# Fitting a nanobody to a HicB family protein

This site asks a binder to satisfy two kinds of chemistry at once. Strands offer backbone groups that need well-aligned hydrogen-bond partners, while helices mix greasy side chains that favor burial with polar ones that are costly to strip of water. The target is a putative RNase H-like HicB family nuclease from Actinopolymorpha, possibly one domain of it, and the binder is a nanobody. Every structure and binding effect here is inferred by computation, not observed.

Target sequence: MNEKTRTYRAVAVREDAWWLITVPELDDIVTQARCVDEIEYMARHLVAIWLEVDYDSIAVDIDLRIPSGYRAELPEAEQPGPA

Starting nanobody: QVQLQESGGGLVQAGGSLRLSCAASGNISRFIYMGWYRQAPGKERELVASIDSAGGTNYADSVKGRFTISRDNAKNTVYLQMNSLKPEDTAVYYCAAFGPKTKDEYRRGPGGPDYWGQGTQVTVSS

Here is the predicted structure of the unmutated complex.
């Protein structure tokens, strides 16, 4: 059961107002996320679609890369605001 | 290759409801997401709502609580239920879809969908 959950490494890099997500071991397939909270979900979904397997059958490990001098992984504006 | 066909647009009074449909010619479970964009005269096209193949949804702030996106994989169709419509919702609504790309296919910039429908007009009168 649990021995077959494969973990794929996904690299997330900030580009302007979005995150570019790549999965190097799967032919550098790409997707994007609008905020850091979505990165793992979008990466896992990309892998599942590419491999044609269930979303729950794989996992991802996010290598979050922040450009030097850029502190945008969690901008203050991404905090939950007053609803 | 993939064709998207919108339907359900029209004229409606403010406070009313419409349901848009987008039928796809291919298997929609293979898209990363499908969604609805809109463009009002003189404005840029904006995302309204999207849904991915795992059922995750995203909405523009201006439509949260009023619009609901859903999908029917058996019919290869995505829906946008629009409630409590306002004149500001008047626009051409486009169905769109985004699939996986290799690095060689990626172009730098905000990721736009790969496939677009022809658009359907929604007009909300006061």
């Amino acid at each position: 059961m649990n021995e077959k959950t494969r973990t794929y490494r996904a690299v997330a890099v900030r580009e302007d107002a979005w995150w570019l997500i790549t999965v190097p071991e799967l032919d550098d397939i790409v997707t994007q996320a609008r905020c850091v909270d979505e990165i793992e979900y979008m990466a896992r979904h990309l892998v599942a679609i590419w491999l044609e397997v269930d979303y729950d059958s794989i996992a991802v490990d996010i290598d979050l890369r922040i450009p030097s001098g850029y502190r945008a992984e969690l901008p203050e504006a991404e905090q939950p605001g007053p609803a | 290759q993939v064709q998207l066909q919108e339907s359900g647009g029209g004229l409606v009074q403010a406070g009313g409801s419409l349901r848009l449909s987008c039928a796809a010619s291919g298997n929609i479970s293979r898209f990363i997401y499908m969604g609805w964009y809109r463009q009002a005269p003189g404005k840029e096209r904006e995302l309204v709502a999207s849904i991915d193949s795992a059922g995750g949804t995203n909405y523009a702030d201006s439509v949260k609580g009023r619009f609901t996106i859903s999908r029917d994989n058996a019919k290869n169709t995505v829906y946008l239920q629009m409630n409590s419509l306002k004149p500001e919702d008047t626009a051409v609504y486009y169905c769109a879809a985004f699939g996986p790309k290799t690095k060689d296919e990626y172009r730098r910039g905000p990721g736009g969908p790969d496939y677009w429908g022809q658009g359907t007009q929604v007009t909300v009168s006061s």

Numbering runs sequentially along each chain, not by an antibody scheme. At the start, the nanobody's CDR1 forms a salt bridge from R30 to target E52 and rests I32 on target L46 and I49. In CDR2, D52 and S53 hydrogen-bond to target Y41 and H45, respectively. CDR3 pairs its backbone with target D28 and V30 and sets P100 against target L46, I49 and W50.

Every swap is in the nanobody, and each mutant is compared with its parent, the best design up to that point.

## S53Y + F98P + Y106W

S53Y + F98P + Y106W is a poorer predicted binder. In the parent, S53 hydrogen-bonds to target H45, F98 grazes target T31, and Y106 lies on target L20 and V30 while bonding to E15 and Q32. The mutant has no reliable pose to inspect. Losing the small serine or the tyrosine hydroxyl could matter, as could proline's backbone constraint.

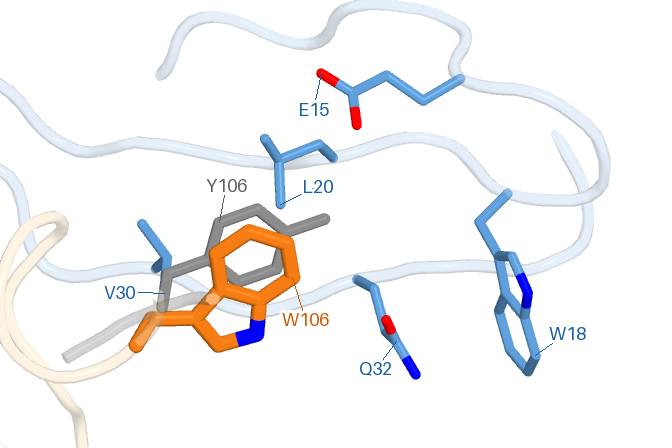
Y106W beside target E15, L20, V30 and Q32, with the old side chain gray, the new one orange and target residues blue. Dashes in these pictures mark polar contacts in a single prediction; the text counts only contacts that most of the models share.

## F31M + S53T + F98Y

By the model, F31M + S53T + F98Y is less likely to bind. Again no trustworthy pose emerges. F31 and F98 only brush the target in the parent, leaving S53 as the clearest contact altered. Threonine keeps a hydroxyl, but its extra methyl may sit awkwardly at target H45.

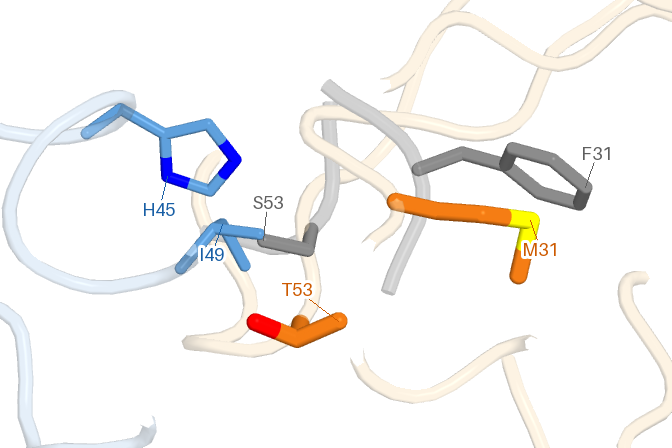
S53T and F31M near target H45 and I49.

## A54N + N58T + P100F

A54N + N58T + P100F makes a poorer predicted binder, which the model cannot place with confidence. The parent's A54 skims target Y41 and H45, and N58 has no steady partner. P100 fits against target L46, I49 and W50, where phenylalanine would stay hydrophobic but add bulk and free the loop's backbone.

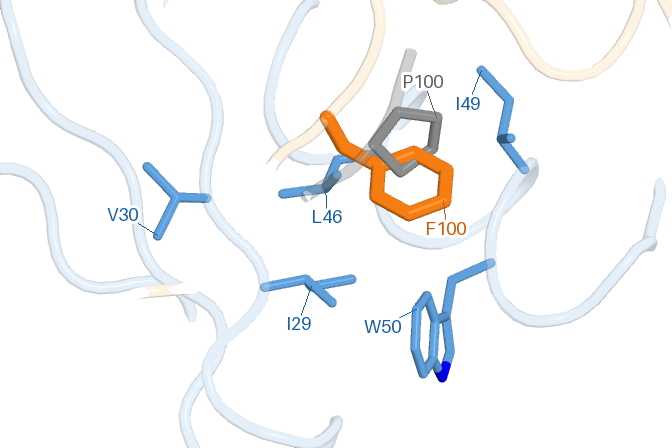
P100F with target L46, I49 and W50.

## K101R + Y106F + G111N

With K101R + Y106F + G111N, the model finds binding less likely and settles on no dependable pose. K101 bonds to target V30 through its backbone, which arginine could also do, and G111 only grazes target Q32. Phenylalanine cannot make Y106's hydroxyl bonds to target E15 and Q32, a plausible but unisolated cost.

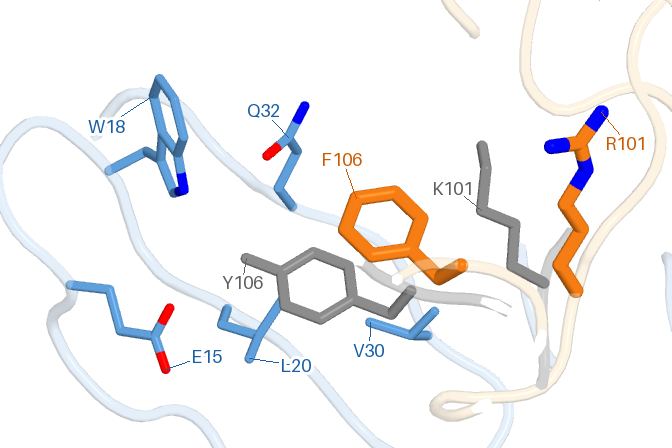
Y106F and K101R with target E15, L20, V30 and Q32.

## D52W + G55F + P110S

D52W + G55F + P110S is a better predicted binder and becomes the parent. The pose shifts. Where D52 touched target Y41 and H45, W52 spreads over W18, Q32, R34 and M42. F55 now covers target Y41, giving a previously idle position a partner, while S110 gives up proline's contact with target W18. The nanobody's N58 also gains a hydrogen bond to target R34, and K103 packs against target V30. The added aromatic burial may help, though the swaps share the credit.

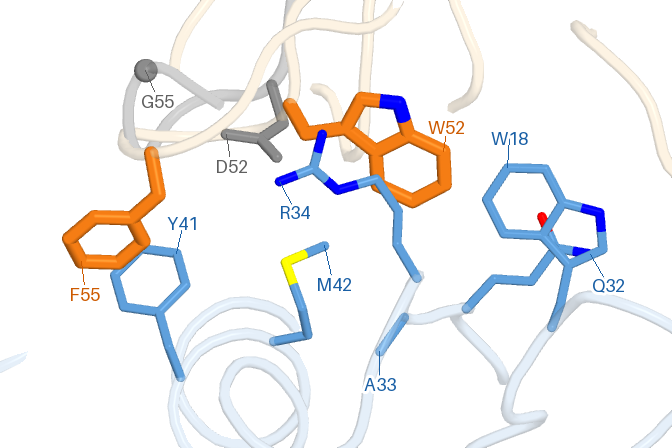
D52W and G55F near target W18, R34, Y41 and M42, with the old binder laid onto the new pose.

## W52D + F98Y + S110P

W52D + F98Y + S110P, which includes two reversions, is less likely to bind, by the model. P110 regains target W18, and Y106 regains target E15, but D52 only skims target M42 and Y98 adds little. F55 leaves target Y41, and the new N58 and K103 contacts vanish. Having F55 is evidently not enough to hold that arrangement.

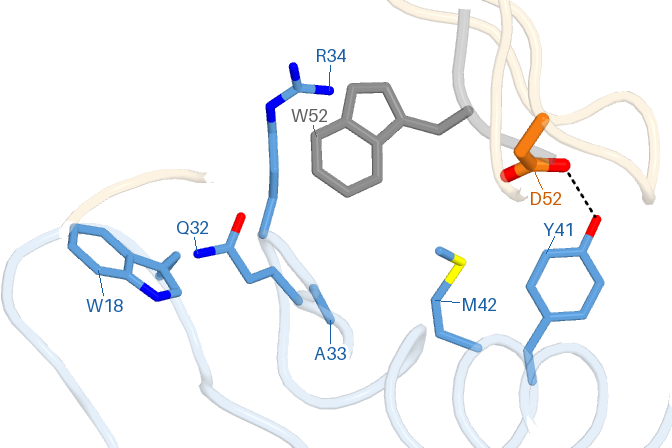
W52D among target W18, Q32, R34 and M42.

## Y33R + F98L + P100R

Y33R + F98L + P100R is a far poorer predicted binder, with no convincing pose. The parent's Y33 and F98 merely brush target Q32, whereas P100 packs against target I49 and W50. Putting a long, charged arginine on that greasy patch is the likeliest trouble.

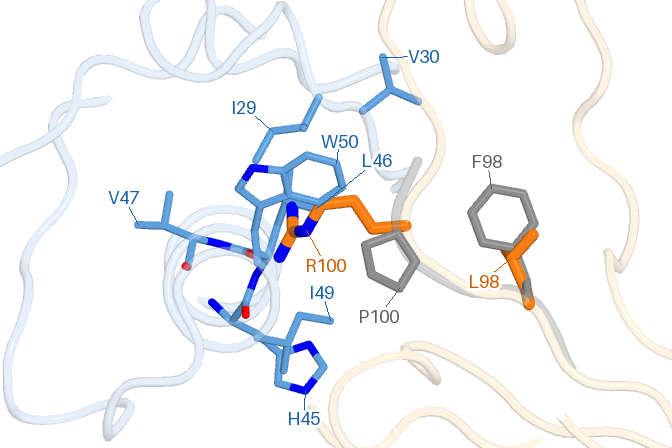
P100R and F98L near target L46, I49 and W50, with the mutant laid onto the parent's pose.

## Y33W

Y33W leaves the predicted likelihood of binding about the same, so the parent stays. The larger ring trades a glancing touch on target Q32 for packing on P82, near the target's C-terminus, and the pose moves. Nanobody I32, W52 and S53 pick up target L46, T31 and M42, respectively, while N58, K103 and Y106 each lose a contact. The gains and losses seem to cancel.

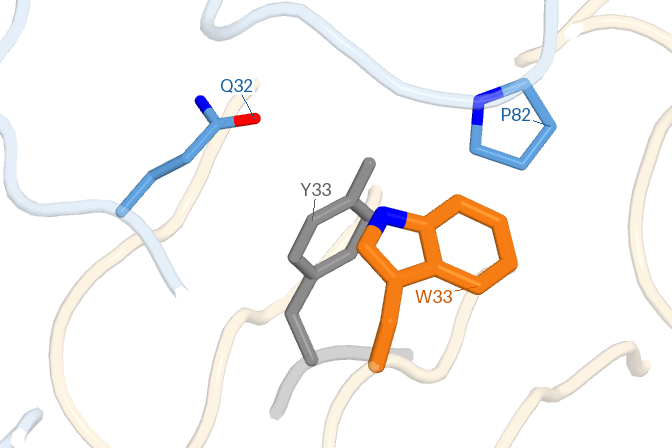
Y33W with target Q32 and P82.

## W52N

The model rates W52N more likely to bind, making it the parent. Tryptophan's broad packing gives way to an asparagine that still touches target M42 and hydrogen-bonds to target E38. The pose shifts again, and F55 loses target Y41. Since this swap stands alone, it shows that predicted binding does not need a big ring here. An amide can donate a hydrogen bond to the glutamate, whereas the original aspartate would probably repel it.

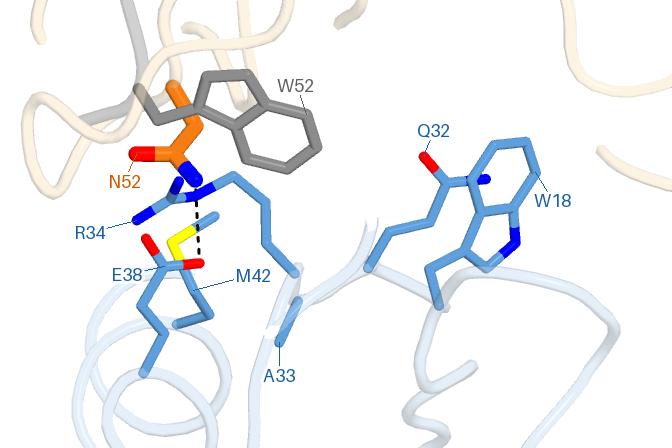
W52N with target W18, R34, E38 and M42.

## G111D

G111D gives a poorer predicted binder. Neither residue touches the target steadily, yet the nanobody's R30 loses its hydrogen bond to the backbone of target I49. Local contacts do not explain this. Glycine may permit a CDR3 shape that other residues resist, or the acidic target may disfavor added negative charge.

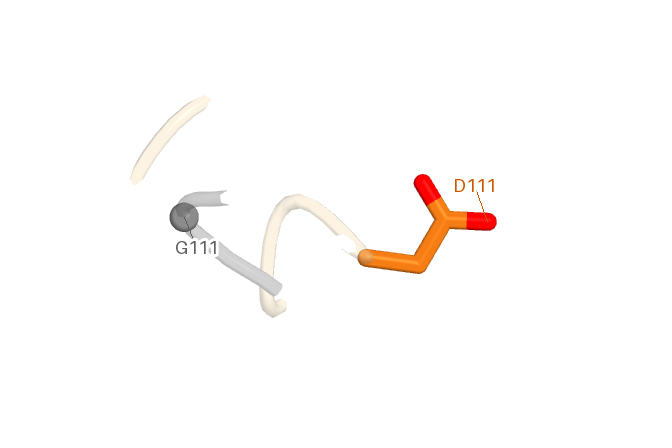
G111D with the old binder laid onto the new pose and no target residue close enough to draw.

## N58D + K101G + R107F

For N58D + K101G + R107F, binding is far less likely, by the model. G101 keeps the backbone bond to target V30, D58 only grazes target R34, and F107, like the arginine before it, just brushes target L20. R30 loses its bond to target I49. These modest changes hardly account for the drop, though glycine may loosen CDR3, and all three swaps make the nanobody's charge more negative.

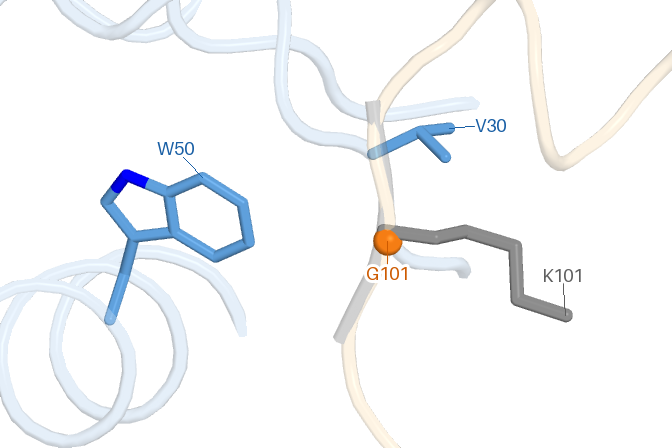
K101G beside target V30 and W50.

## F98M + R107F + G112A

F98M + R107F + G112A yields a better predicted binder and is carried forward. Where R107 skimmed target E15 and L20, F107 now packs on L20, which Y106 gives up. A phenyl ring suits that leucine, but R107F also appears in the previous mutant, so its setting seems to matter. Positions 98 and 112 have no steady target contact before or after, and may act through loop shape.

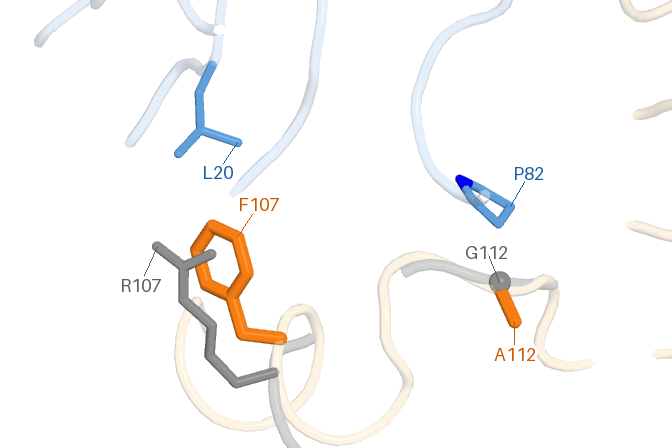
R107F and G112A with target L20 and P82, the old binder laid onto the new pose.

## F31N + I32V + N58H

F31N + I32V + N58H comes out less likely to bind, by the model. N31 still grazes target H45, V32 still packs on target T31, H58 gains target R34, and Y106 recovers target L20. The contacts offer no clear explanation, although trimming hydrophobic side chains might weaken CDR1's own packing.

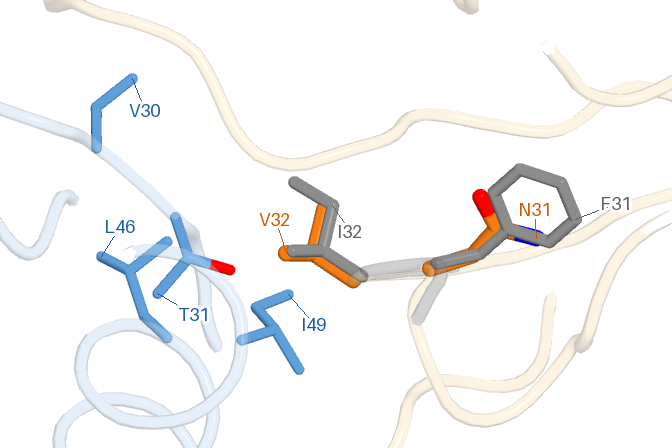
I32V and F31N near target T31, L46 and I49.

## N52P + N58H + T102K

N52P + N58H + T102K is a much poorer predicted binder. K102 extends threonine's packing on target D27 with a salt bridge and reaches target W50. H58 meets target R34, and F55 settles on target E38 and Y41. However, proline cannot make N52's hydrogen bond to target E38, and S53 loses its bond to target H45. Disrupting CDR2 probably outweighs the gains.

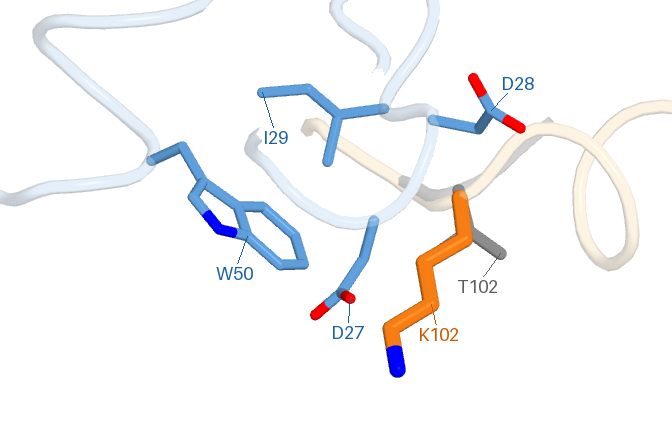
T102K with target D27, D28, I29 and W50.

## S50Q + T102F + G111F

The model makes S50Q + T102F + G111F far less likely to bind. F102 adds target I29 and W50 to its D27 contact, previously idle position 111 covers target V30, T31 and Q32, and Q50 skims target W18. Packing grows elsewhere too, but Y106 loses target V30 and its hydrogen bond to Q32. F111 appears to displace the tyrosine from both partners.

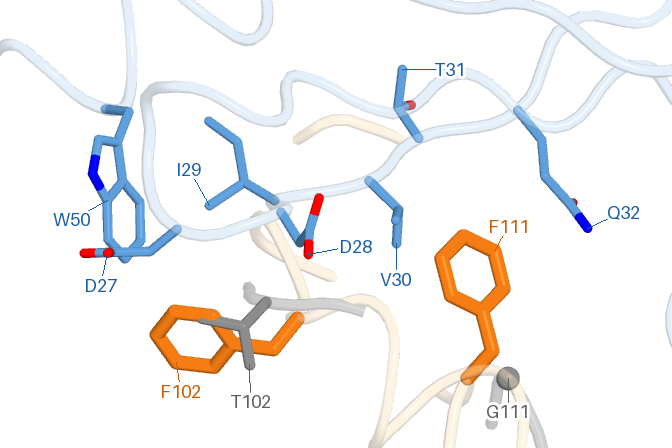
T102F and G111F along target D27, I29, V30, T31, Q32 and W50.

## S50D + S53T + G111D

S50D + S53T + G111D is a far poorer predicted binder. Position 50 goes from no steady contact to a salt bridge with target R34. T53 still packs on target H45 but lacks serine's hydrogen bonds to it and to target Y41. D111 again finds no partner, and that swap is already unfavorable alone.

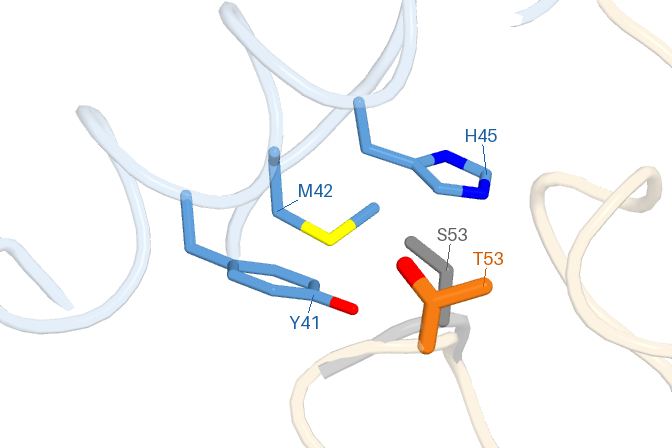
S53T against target Y41, M42 and H45.

## S29G + S53V + K101M

S29G + S53V + K101M lowers the predicted likelihood of binding. G29 and M101 keep their backbone bonds to target H45 and V30, respectively. V53 packs on target Y41, M42 and H45 but loses serine's hydrogen bonds, suggesting that greasy contact is a poor substitute here.

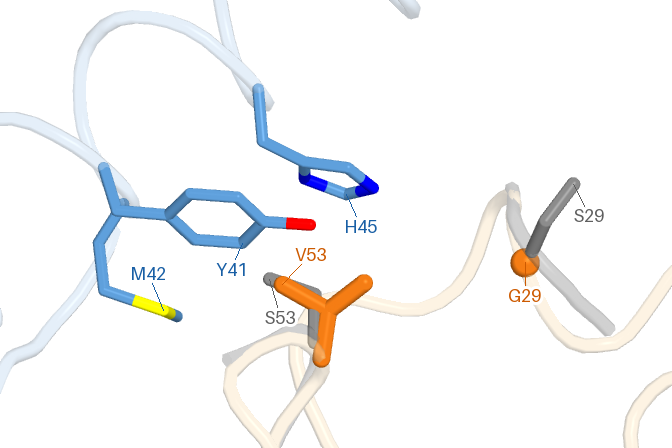
S53V and S29G with target Y41, M42 and H45.

## The resulting design

The best design carries D52N + G55F + F98M + R107F + P110S + G112A relative to the start. It is a far better predicted binder, though its modelled interface is only moderately certain.

Final nanobody: QVQLQESGGGLVQAGGSLRLSCAASGNISRFIYMGWYRQAPGKERELVASINSAFGTNYADSVKGRFTISRDNAKNTVYLQMNSLKPEDTAVYYCAAMGPKTKDEYFRGSGAPDYWGQGTQVTVSS

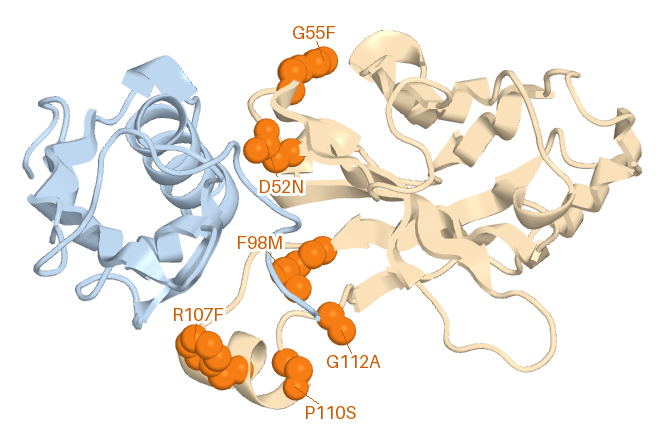
The whole final complex, with the target pale blue, the nanobody pale orange and side chains that differ from the start as orange spheres.

## What this target wants

On the helical side, the predictions favor small polar side chains in CDR2: asparagine at 52 for target E38 and M42, and serine at 53 for target Y41 and H45, with A54 packing alongside. CDR1 supports them, with S29 bonding to target H45, R30 to the backbone of target I49, and I32 resting on target T31.

In CDR3, they favor compact P100 on target I49 and W50, T102 on target D27, and the backbones of K101 and K103 paired with target V30 and D28. Y106 supplies a ring for target V30 and a hydroxyl for Q32, while F107 covers target L20.

They disfavor aspartate at 111, where glycine fares best. Every mutant replacing S53, P100, K101, T102 or Y106 is also a poorer predicted binder, though always with other swaps present. Above all, the predictions argue against adding bulk or salt bridges at the expense of the hydrogen bonds made by N52, S53 and Y106.